# Affinity maturation in silico of an antibody Fv against the FixI HMA domain

The target was the HMA domain of the nitrogen fixation protein FixI from Bradyrhizobium diazoefficiens. Domains of this family typically carry metal ions on a pair of cysteines, here C12 and C15.

Target sequence: KHIDLAVEGVHCAGCMAKIERGLSAIPDVTLARVNLTDRRVALEWKAGTLDPGRFIDRLEELGYKAY

The binder was an antibody Fv, a heavy and a light variable domain.

Starting design: VH: QVQLVQSGAEVKKPGSSVKVSCKASGGNFRRSDISWVRQAPGQGLEWMGGIMILIDETNYAQKFQGRVTITADESTSTAYMELSSLRSEDTAVYYCARESIPPASSFDIWGQGTMVTVSS VL: DIQMTQSPSTLSASVGDRVTITCRASRDISNNLAWYQQKPGKAPKLLIYLASNLQSGVPSRFSGSGSGTEFTLTISSLQPDDFATYYCQQNDYDLRFTFGGGTKVEIK

Co-folded model of the target and the binder:
């Protein structure tokens, strides 16, 4: 399964790293990749009980707004 | 108001370990990123490592890999840095610092520093 | 780890002088550079973040510029309070940081 999210506040390489590490820490996530040019995050995860809303919640915990 | 208050000065013998504490007040500790930076007398600043508390993930400078351990205790809002196998070259002031919340990844709040002296 | 080369290591200047400090990264770090001021016996103080943004409460005589591998901190008119040591610092994309060697600004 995969989703692309738009993310506000991604201005730097350090922002990219925090987002990727923070999302990858969620169990069953297999890919988290930020595109700084597009200000988007690509996510892939194993099928199961993982709800995509959890990615929004984690991004907000890291200080970023997503939709 | 966010503050970082560190434990007091330490005198250690070569070969031993030191554990410095950094207690945070104010702000959201769980969402904080804390780093440790040292400065030997008359020398520059040297980043040792840091922790993303939210996900309990540490990153260490290559020079300190294997000797430094950084942890955090959410119940006491305290971060720790332990440096093992101490040598005289480890004599320095050790600072904890909070990384600013996005959009910047820089250290906006610093502890007062902890002097660690390593001598026989 | 990325190496940060800061120059000069020591700079003598008078009140009123324009002071320029340079920092060079060993590879492209985009704008991921901060500048700090440190006085003896004190913790460093953040001046500039993301290469050119002035931290709240920092006097406007401080400015930063540059991107990629070359960065400059400028003090437009040096004041007595500005005699200190200055450090640049980069944030690697894997959340590892490196400081430059420092520039001590001394009274002439």
């Amino acid at each position: 399964k995969h989703i692309d999210l738009a993310v506000e506040g991604v201005h730097c390489a350090g922002c990219m790293a925090k987002i990727e590490r923070g999302l990858s820490a969620i169990p069953d996530v297999t890919l988290a990749r930020v595109n700084l040019t597009d200000r988007r995050v690509a996510l892939e995860w194993k099928a199961g009980t993982l709800d995509p809303g959890r990615f929004i919640d984690r991004l907000e915990e890291l200080g970023y707004k997503a939709y | 108001q966010v503050q970082l208050v560190q434990s007091g000065a330490e005198v250690k013998k070569p070969g031993s370990s030191v554990k410095v504490s950094c207690k945070a007040s104010g702000g959201n500790f769980r969402r904080s990123d804390i780093s440790w930076v040292r400065q030997a007398p008359g020398q520059g600043l040297e980043w040792m490592g840091g922790i993303m508390i939210l996900i309990d993930e540490t990153n260490y400078a290559q020079k300190f890999q294997g000797r430094v351990t950084i942890t955090a205790d959410e119940s006491t809002s305290t971060a720790y840095m332990e440096l093992s196998s101490l040598r005289s070259e480890d004599t320095a002031v050790y600072y904890c610092a909070r990384e600013s919340i996005p959009p910047a990844s820089s250290f906006d709040i610093w502890g007062q520093g902890t002097m660690v002296t390593v001598s026989s | 780890d990325i190496q940060m080369t800061q120059s000069p290591s020591t700079l003598s200047a008078s009140v009123g002088d324009r002071v320029t400090i340079t920092c060079r990264a060993s590879r492209d770090i985009s704008n991921n550079l901060a500048w700090y001021q440190q006085k003896p016996g004190k913790a460093p103080k953040l001046l500039i973040y993301l290469a050119s943004n002035l931290q709240s409460g920092v006097p406007s005589r401080f400015s930063g510029s540059g991107s990629g591998t070359e960065f400059t901190l400028t003090i437009s008119s040096l004041q007595p309070d500005d005699f200190a040591t200055y450090y640049c610092q980069q944030n690697d994309y894997d959340l590892r940081f490196t400081f430059g060697g420092g520039t001590k600004v001394e009274i002439k």

No experiment stands behind this section: the structures and the effects on binding alike were computed by models, not measured. Residues are numbered sequentially along each chain.

In its modelled pose, the starting antibody covered the target's cysteine loop, the helix after it (A13 to A25), and the end of a second helix running into a strand (R58 to Y64). The heavy chain supplied most of the charge. D33 and E99 formed salt bridges with the target's K18, and E57 formed one with R21, which N59 also hydrogen bonded. Heavy L54 lay against target E61 and L62, and heavy I55 against R21, G22 and A25. The light chain reached the cysteine end, with N32 on C12, Y93 on A13, and L95 on A17 and K18. This design was the first baseline.

## 1. Heavy R31->T

The first mutant carried R31->T in CDR-H1 of the heavy chain. The complex formed by the target and this binder was predicted to be about as tight as the baseline's, which was kept. Heavy R31 had rested against the target's E61, and T31 did the same with a shorter, uncharged side chain. The arginine's charge therefore seemed to add little here, although it faced an acid.

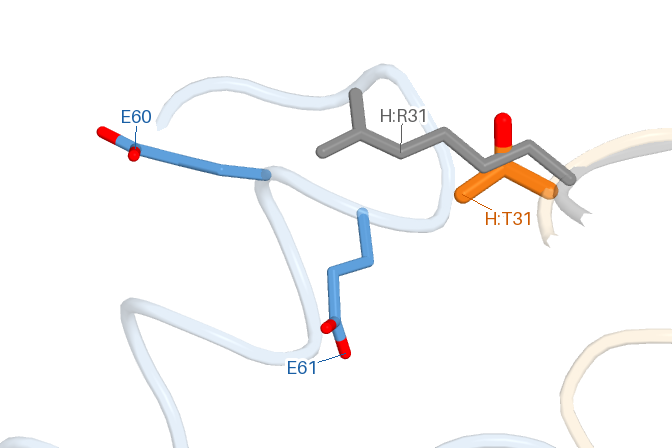
Heavy R31->T near target E60 and E61, with the old side chain in gray, the new one in orange and the target's residues in blue. In every panel, a dashed line is a polar contact in that particular model; the text follows the consensus of the predictions, so the two can differ.

## 2. Light N32->T

This mutant carried N32->T in CDR-L1 of the light chain. Predicted binding with the mutation improved plainly, and the mutant became the baseline. Light N32 had sat against the target's C12, whereas T32 made only light contact with C12 and A13. The contacts thus shrank and do not explain the gain. Threonine is smaller and lacks asparagine's strongly polar amide, which may suit this spot beside the cysteine better.

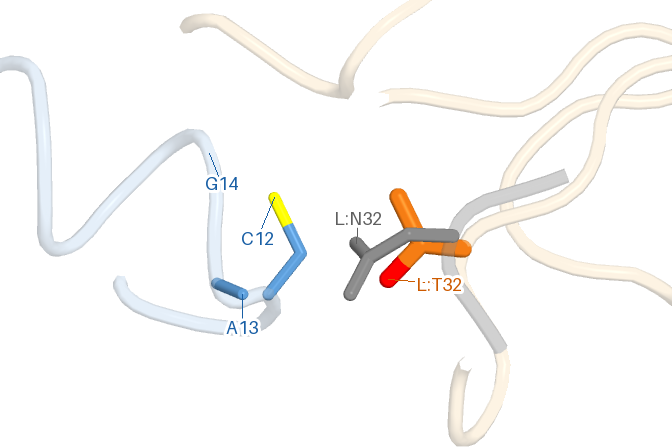
Light N32->T near target C12, A13 and G14.

## 3. Heavy D33->E + light N31->M + light Y93->G + light L95->Y

Four mutations were combined: D33->E in CDR-H1, N31->M in CDR-L1, and Y93->G and L95->Y in CDR-L3. The mutant was predicted to associate with the target far less readily than the baseline, which stayed in place. No trustworthy pose was obtained, so its new contacts cannot be read. In the baseline, heavy D33 paired with target K18, light N31 grazed H11 and C12, light Y93 lay on M16 and A17 and hydrogen bonded to E20, and light L95 nestled among G14, A17, K18 and R21. Y93->G removed a whole aromatic side chain, a likely cost, but the mutations were not separated.

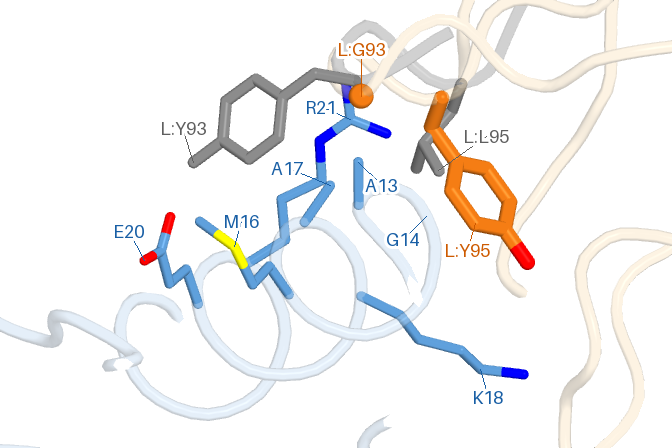
Light L95->Y and Y93->G near target A13, G14, M16, A17, K18, E20 and R21.

## 4. Heavy P103->T

This mutant carried P103->T in CDR-H3. It was predicted to stick to the target worse than the baseline, by a plain margin, and was set aside. Heavy P103 had lain against the target's K18 and Y64. T103 kept Y64 but exchanged K18 for G9. A likely reason for the loss is that threonine, being more polar, was a poorer partner for this surface than the greasier proline.

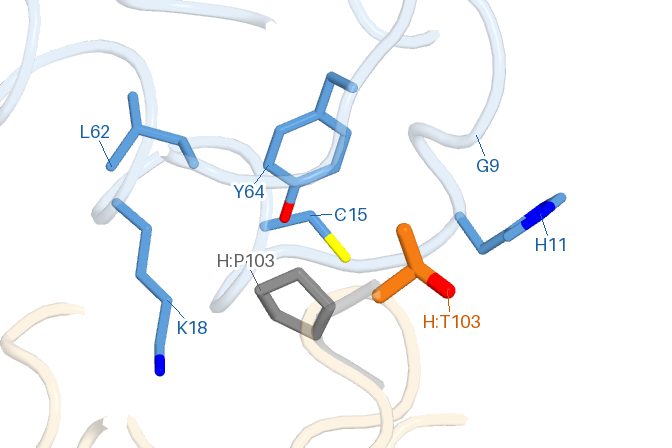
Heavy P103->T near target G9, H11, C15, K18, L62 and Y64.

## 5. Heavy A104->G

The next mutation, A104->G, fell one position further along CDR-H3. Against the baseline, the mutant was predicted to win on affinity, again plainly, and it became the new baseline. Heavy A104 had only grazed the target's C12; G104 lightly touched C12, G14, C15 and K18. Its neighbors gained too: heavy P102 settled against target Y64, and the backbone of heavy P103 hydrogen bonded to Y64. Having no side chain, glycine probably let the loop lie closer to the target.

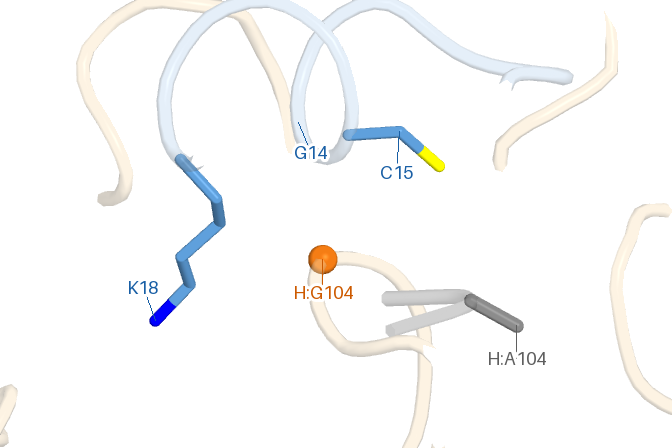
Heavy A104->G near target G14, C15 and K18, with the old binder laid onto the new pose.

## 6. Heavy L54->N

Here L54->N, in CDR-H2 of the heavy chain, was examined. Predicted binding to the target was strongly diminished by it, and the baseline did not change. Heavy L54 had sat firmly against the target's E61 and L62. N54 made only loose contact with R58, E61 and L62. The likely reason is the exchange of a greasy side chain for a polar one, which gave up apolar contact with L62.

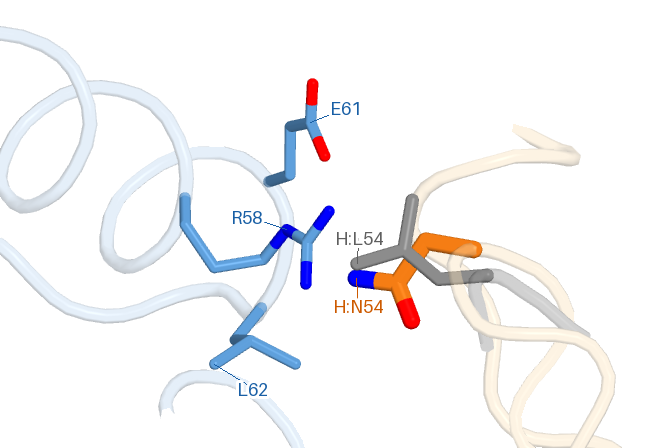
Heavy L54->N near target R58, E61 and L62.

## 7. Heavy L54->P + heavy I101->V + heavy G104->R + light L95->Y

This mutant joined L54->P in CDR-H2, I101->V and G104->R in CDR-H3, and L95->Y in CDR-L3. Its complex with the target was predicted to be much looser than the baseline's, and it was not carried forward. The model gave no reliable placement, so only the old contacts can be described. Heavy L54 had covered target E61 and L62, heavy I101 had brushed G63, heavy G104 had lightly touched the cysteine loop and K18, and light L95 had sat among G14, A17, K18 and R21. G104->R put a long, positively charged side chain near the target's K18, which may have hurt, but the fault cannot be assigned to one mutation.

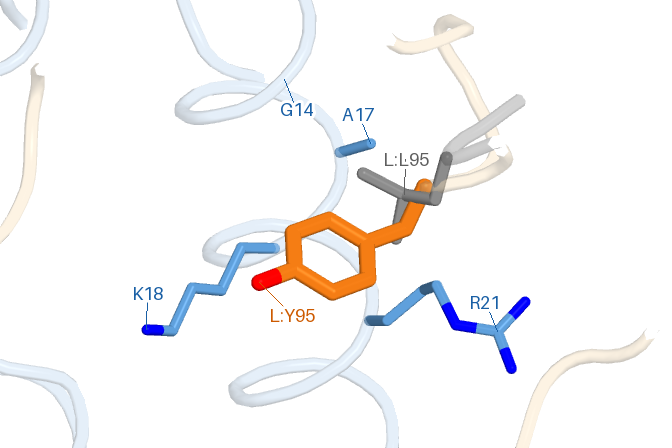
Light L95->Y near target G14, A17, K18 and R21.

## 8. Heavy R31->T, in the current baseline

R31->T in CDR-H1 was tried again, now alongside light T32 and heavy G104. Predicted binding held at about the same level, and the baseline was retained. As before, heavy T31 replaced R31 against the target's E61. Heavy L54 also came to rest on target R58, and heavy P103 on L62, yet these extra contacts brought no clear predicted benefit. The shorter, neutral side chain again appeared sufficient.

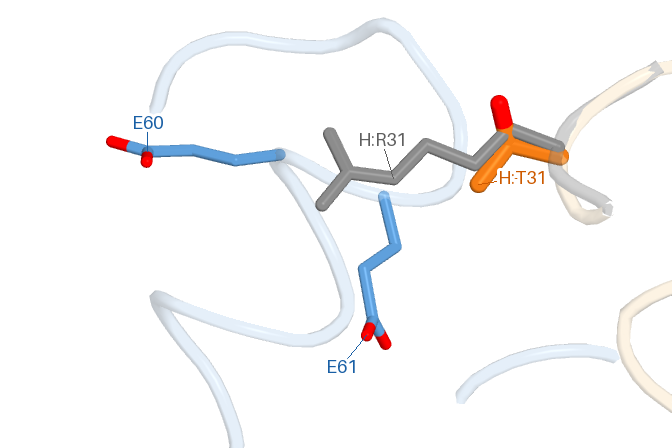
Heavy R31->T, in the current baseline, near target E60 and E61.

## 9. Heavy S105->W

This mutant carried S105->W in CDR-H3. It was predicted to associate with the target far less readily than the baseline, which remained in use. Heavy S105 had made only slight contact with the target's C12. With W105 the model found no dependable pose, so no new contacts can be listed. The probable reason is size: a small side chain close to the cysteine loop was replaced by the largest one available.

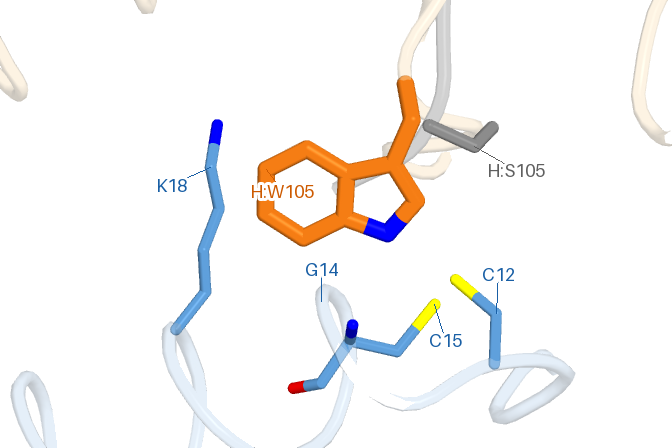
Heavy S105->W near target C12, G14, C15 and K18.

## 10. Heavy R30->N + heavy N59->D + heavy P102->I + light T32->V

Four mutations were made together: R30->N in CDR-H1, N59->D in CDR-H2, P102->I in CDR-H3 and T32->V in CDR-L1. The mutant was predicted to stick to the target much worse than the baseline and was dropped. Its pose was too uncertain to interpret. In the baseline, heavy R30 formed a salt bridge with the target's E61, heavy N59 hydrogen bonded to R21, heavy P102 lay on G9 and Y64, and light T32 sat against C12. R30->N removed a positive charge that had faced an acid, one plausible cost among four changes that cannot be told apart.

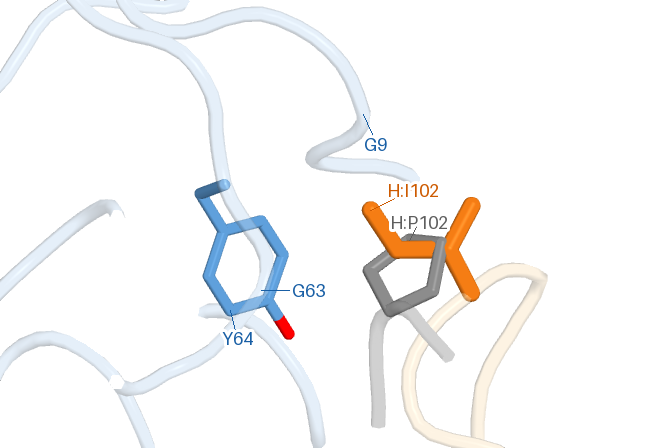
Heavy P102->I near target G9, G63 and Y64.

## 11. Heavy G104->S

This mutant carried G104->S in CDR-H3. Against the baseline, it was predicted to lose on affinity, plainly, and the glycine was kept. Heavy S104 retained light contact with the target's C12 and C15 but no longer touched G14 or K18. Heavy P102 came away from target Y64, and the backbone hydrogen bond from heavy P103 to Y64 disappeared. Even a small side chain at this position seemed to hold the loop off the surface, in line with the earlier comparison of alanine and glycine.

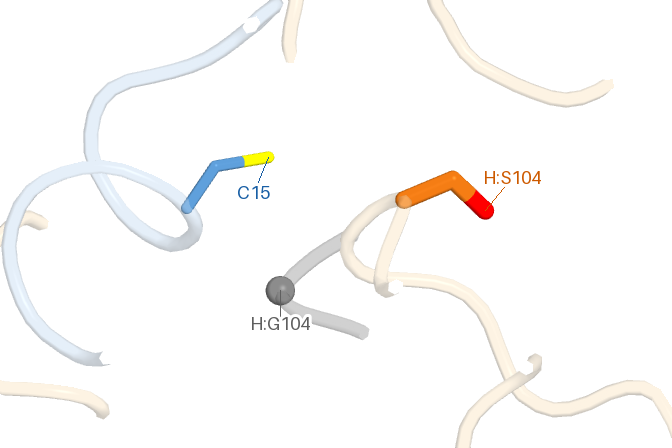
Heavy G104->S near target C15, with the old binder laid onto the new pose.

## 12. Heavy E57->D + heavy S105->H + light T32->P + light N91->V

Here four mutations were examined together: E57->D in CDR-H2, S105->H in CDR-H3, T32->P in CDR-L1 and N91->V in CDR-L3. Predicted binding to the target was plainly enhanced by the set, and the mutant became the baseline. Heavy D57 kept the salt bridge with the target's R21, though with less surface contact. Heavy H105 lightly touched C12 and C15, where S105 had reached only C12. Light P32 still rested on C12, while light V91 lost a faint contact with G14. The backbone of light D94 newly hydrogen bonded to target R21. That bond may have helped, but nothing here shows which mutation mattered.

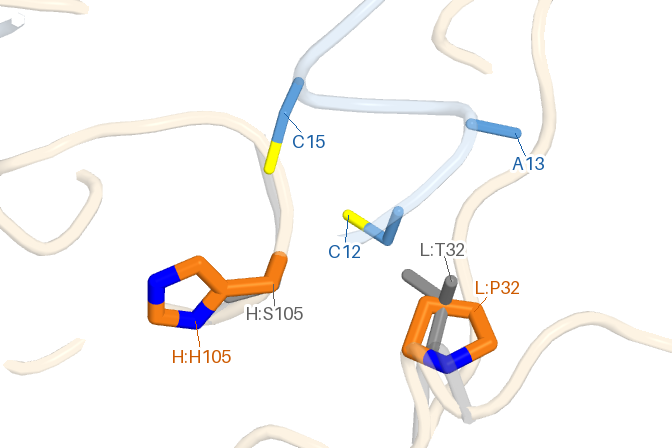
Light T32->P and heavy S105->H near target C12, A13 and C15.

## 13. Light D94->N

This mutant carried D94->N in CDR-L3. Its complex with the target was predicted to be no different in tightness from the baseline's, which was left as it was. The backbone of light residue 94 hydrogen bonded to the target's R21 before and after the mutation. Because the backbone made this contact, exchanging the acidic side chain for its neutral amide probably had little to disturb.

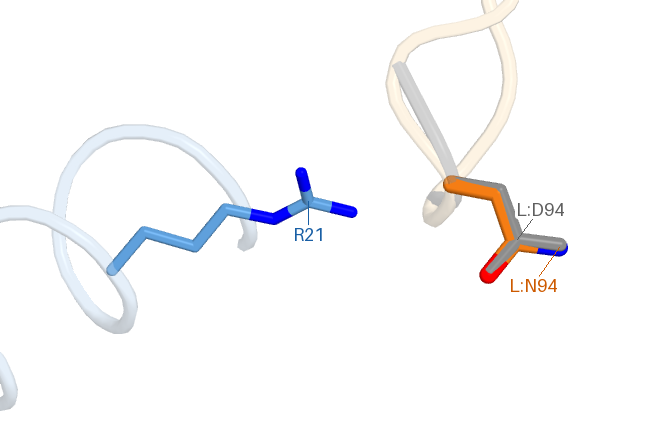
Light D94->N near target R21.

## 14. Heavy R31->T, with heavy D57 and light P32 present

R31->T in CDR-H1 was tested once more, in the updated baseline. Predicted binding held, and the mutation was not carried forward. Heavy T31 again took the arginine's place against the target's E61. This time light N31 moved onto target A13, and its side chain hydrogen bonded to the backbone of A13 and G14. Those added contacts did not show up as a predicted gain, and the contacts do not say why.

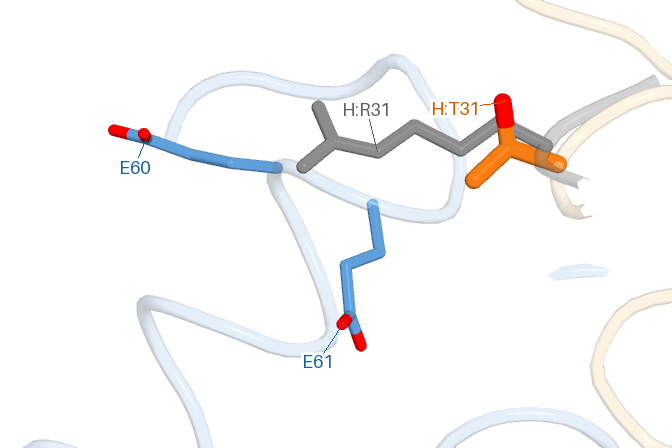
Heavy R31->T, with heavy D57 and light P32 present, near target E60 and E61.

## 15. Light I29->V

This mutant carried I29->V in CDR-L1. It was predicted to associate with the target about as readily as the baseline, which stayed unchanged. Neither light I29 nor V29 had any lasting contact with the target. The mutation also removed only a little bulk from one greasy side chain, so a small effect is unsurprising.

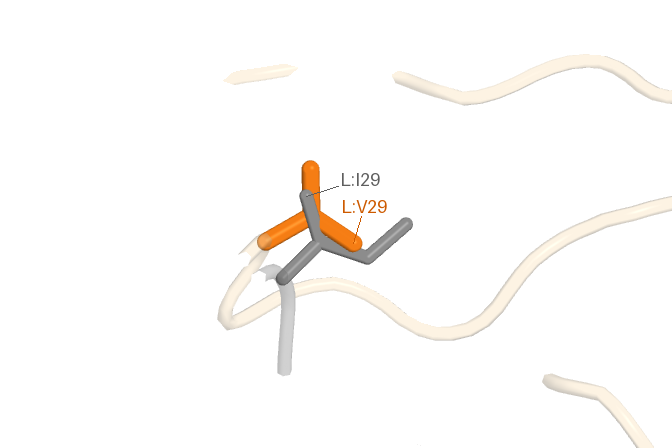
Light I29->V, with no target residue close enough to be drawn.

## 16. Heavy R31->T + heavy P103->S + heavy S106->A + light P32->N

This mutant joined R31->T in CDR-H1, P103->S and S106->A in CDR-H3, and P32->N in CDR-L1. It was predicted to stick to the target far worse than the baseline and was rejected. Heavy P103 had lain on the target's K18 and Y64 and hydrogen bonded to Y64 through its backbone; S103 kept none of this. Heavy E99 lost its salt bridge with K18, heavy N59 its hydrogen bond to R21, and heavy P102 its place on Y64. Light N32 gained a side-chain hydrogen bond to the backbone of A13, and heavy D33, M52 and I101 also picked up contacts. Losing the proline's greasy contact probably contributed, but the set was not taken apart.

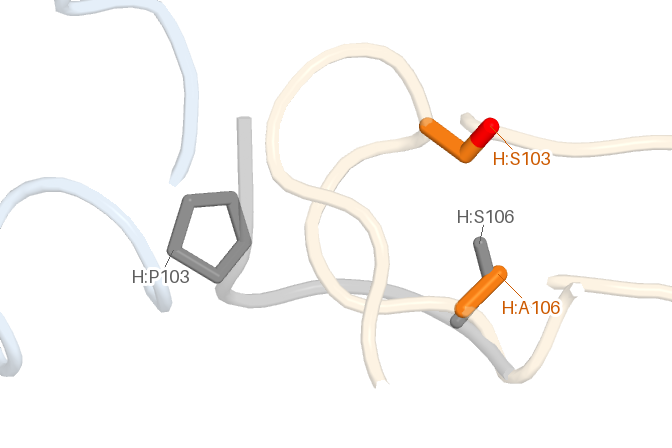
Heavy P103->S and S106->A, with the old binder laid onto the new pose and no target residue close enough to be drawn.

## 17. Heavy R31->Y + heavy D33->G + heavy I55->N + heavy P102->Y

Four heavy-chain mutations were combined: R31->Y and D33->G in CDR-H1, I55->N in CDR-H2 and P102->Y in CDR-H3. Against the baseline, the mutant was predicted to lose heavily on affinity, and it went no further. Its pose could not be trusted. In the baseline, heavy R31 lay on target E61, D33 formed a salt bridge with K18, I55 covered R21, G22 and A25, and P102 sat on Y64. D33->G removed the acid facing K18, a likely cost, though the other three changes may have weighed as much.

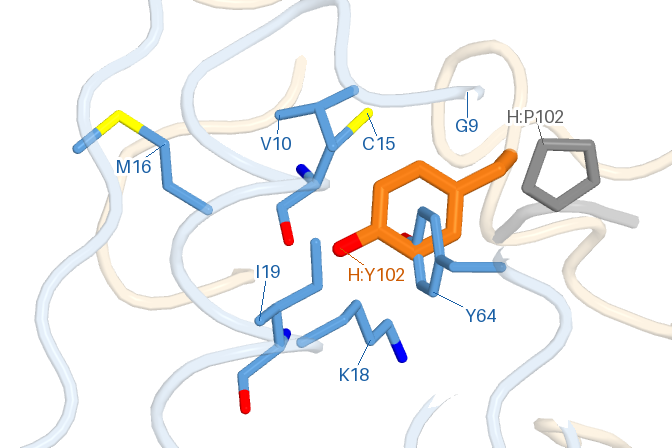
Heavy P102->Y, laid onto the earlier design's pose, near target G9, V10, C15, M16, K18, I19 and Y64.

## 18. Heavy L54->M

Here L54->M in CDR-H2 was examined. Predicted binding to the target was plainly diminished by it, and leucine was retained. Heavy M54 lay against the target's E61 and L62 as L54 had, and also reached R58. The contacts therefore do not explain the loss. Methionine is greasy too, but longer and more flexible, and may have fitted less well.

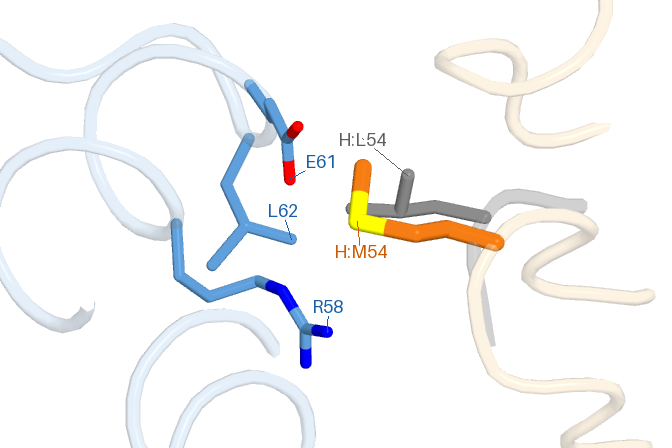
Heavy L54->M near target R58, E61 and L62.

## The final design

The overall best was the mutant from section 12. It differed from the starting design by heavy E57->D, A104->G and S105->H and light N32->P and N91->V, and its predicted binding was far better than the start's.

Final design: VH: QVQLVQSGAEVKKPGSSVKVSCKASGGNFRRSDISWVRQAPGQGLEWMGGIMILIDDTNYAQKFQGRVTITADESTSTAYMELSSLRSEDTAVYYCARESIPPGHSFDIWGQGTMVTVSS VL: DIQMTQSPSTLSASVGDRVTITCRASRDISNPLAWYQQKPGKAPKLLIYLASNLQSGVPSRFSGSGSGTEFTLTISSLQPDDFATYYCQQVDYDLRFTFGGGTKVEIK

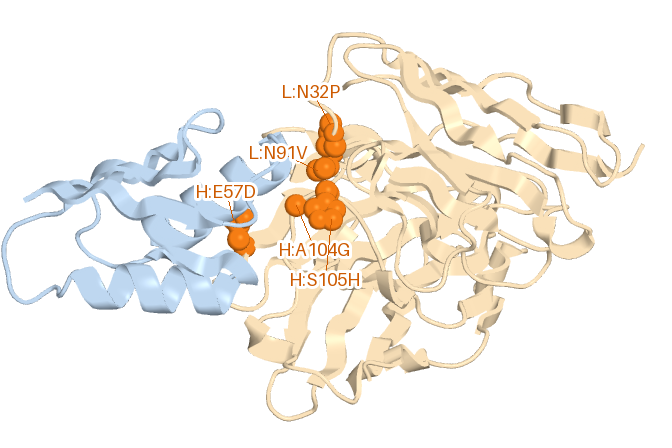
The whole final complex, with the target in pale blue, the binder in pale orange, and the side chains that differ from the start as orange spheres.

## What this target wants from a binder

The predictions favor acids facing the target's two basic residues. Heavy D33 and E99 served K18, and either glutamate or aspartate at heavy 57 paired with R21. Mutants that lost D33 or the E99 salt bridge fared badly, but always with other changes present.

Heavy 54 calls for leucine, against E61 and L62: asparagine was much worse and methionine plainly worse. Heavy 103 favors proline beside K18 and Y64, since threonine alone was worse and serine failed within a set. Heavy 104 wants glycine, which outdid both alanine and serine. Near the cysteines, tryptophan at heavy 105 is best avoided; histidine was accepted there as part of an improved set.

On the light chain, threonine beat asparagine at position 32, and proline was carried forward with other mutations. Y93 and L95 contacted the helix from G14 to R21, and replacing them failed only in combinations, so keeping them is the cautious choice. Position 94 worked through its backbone and tolerated asparagine. Heavy 31 accepted threonine in every baseline tried, which makes it a freer position, at least for a small side chain.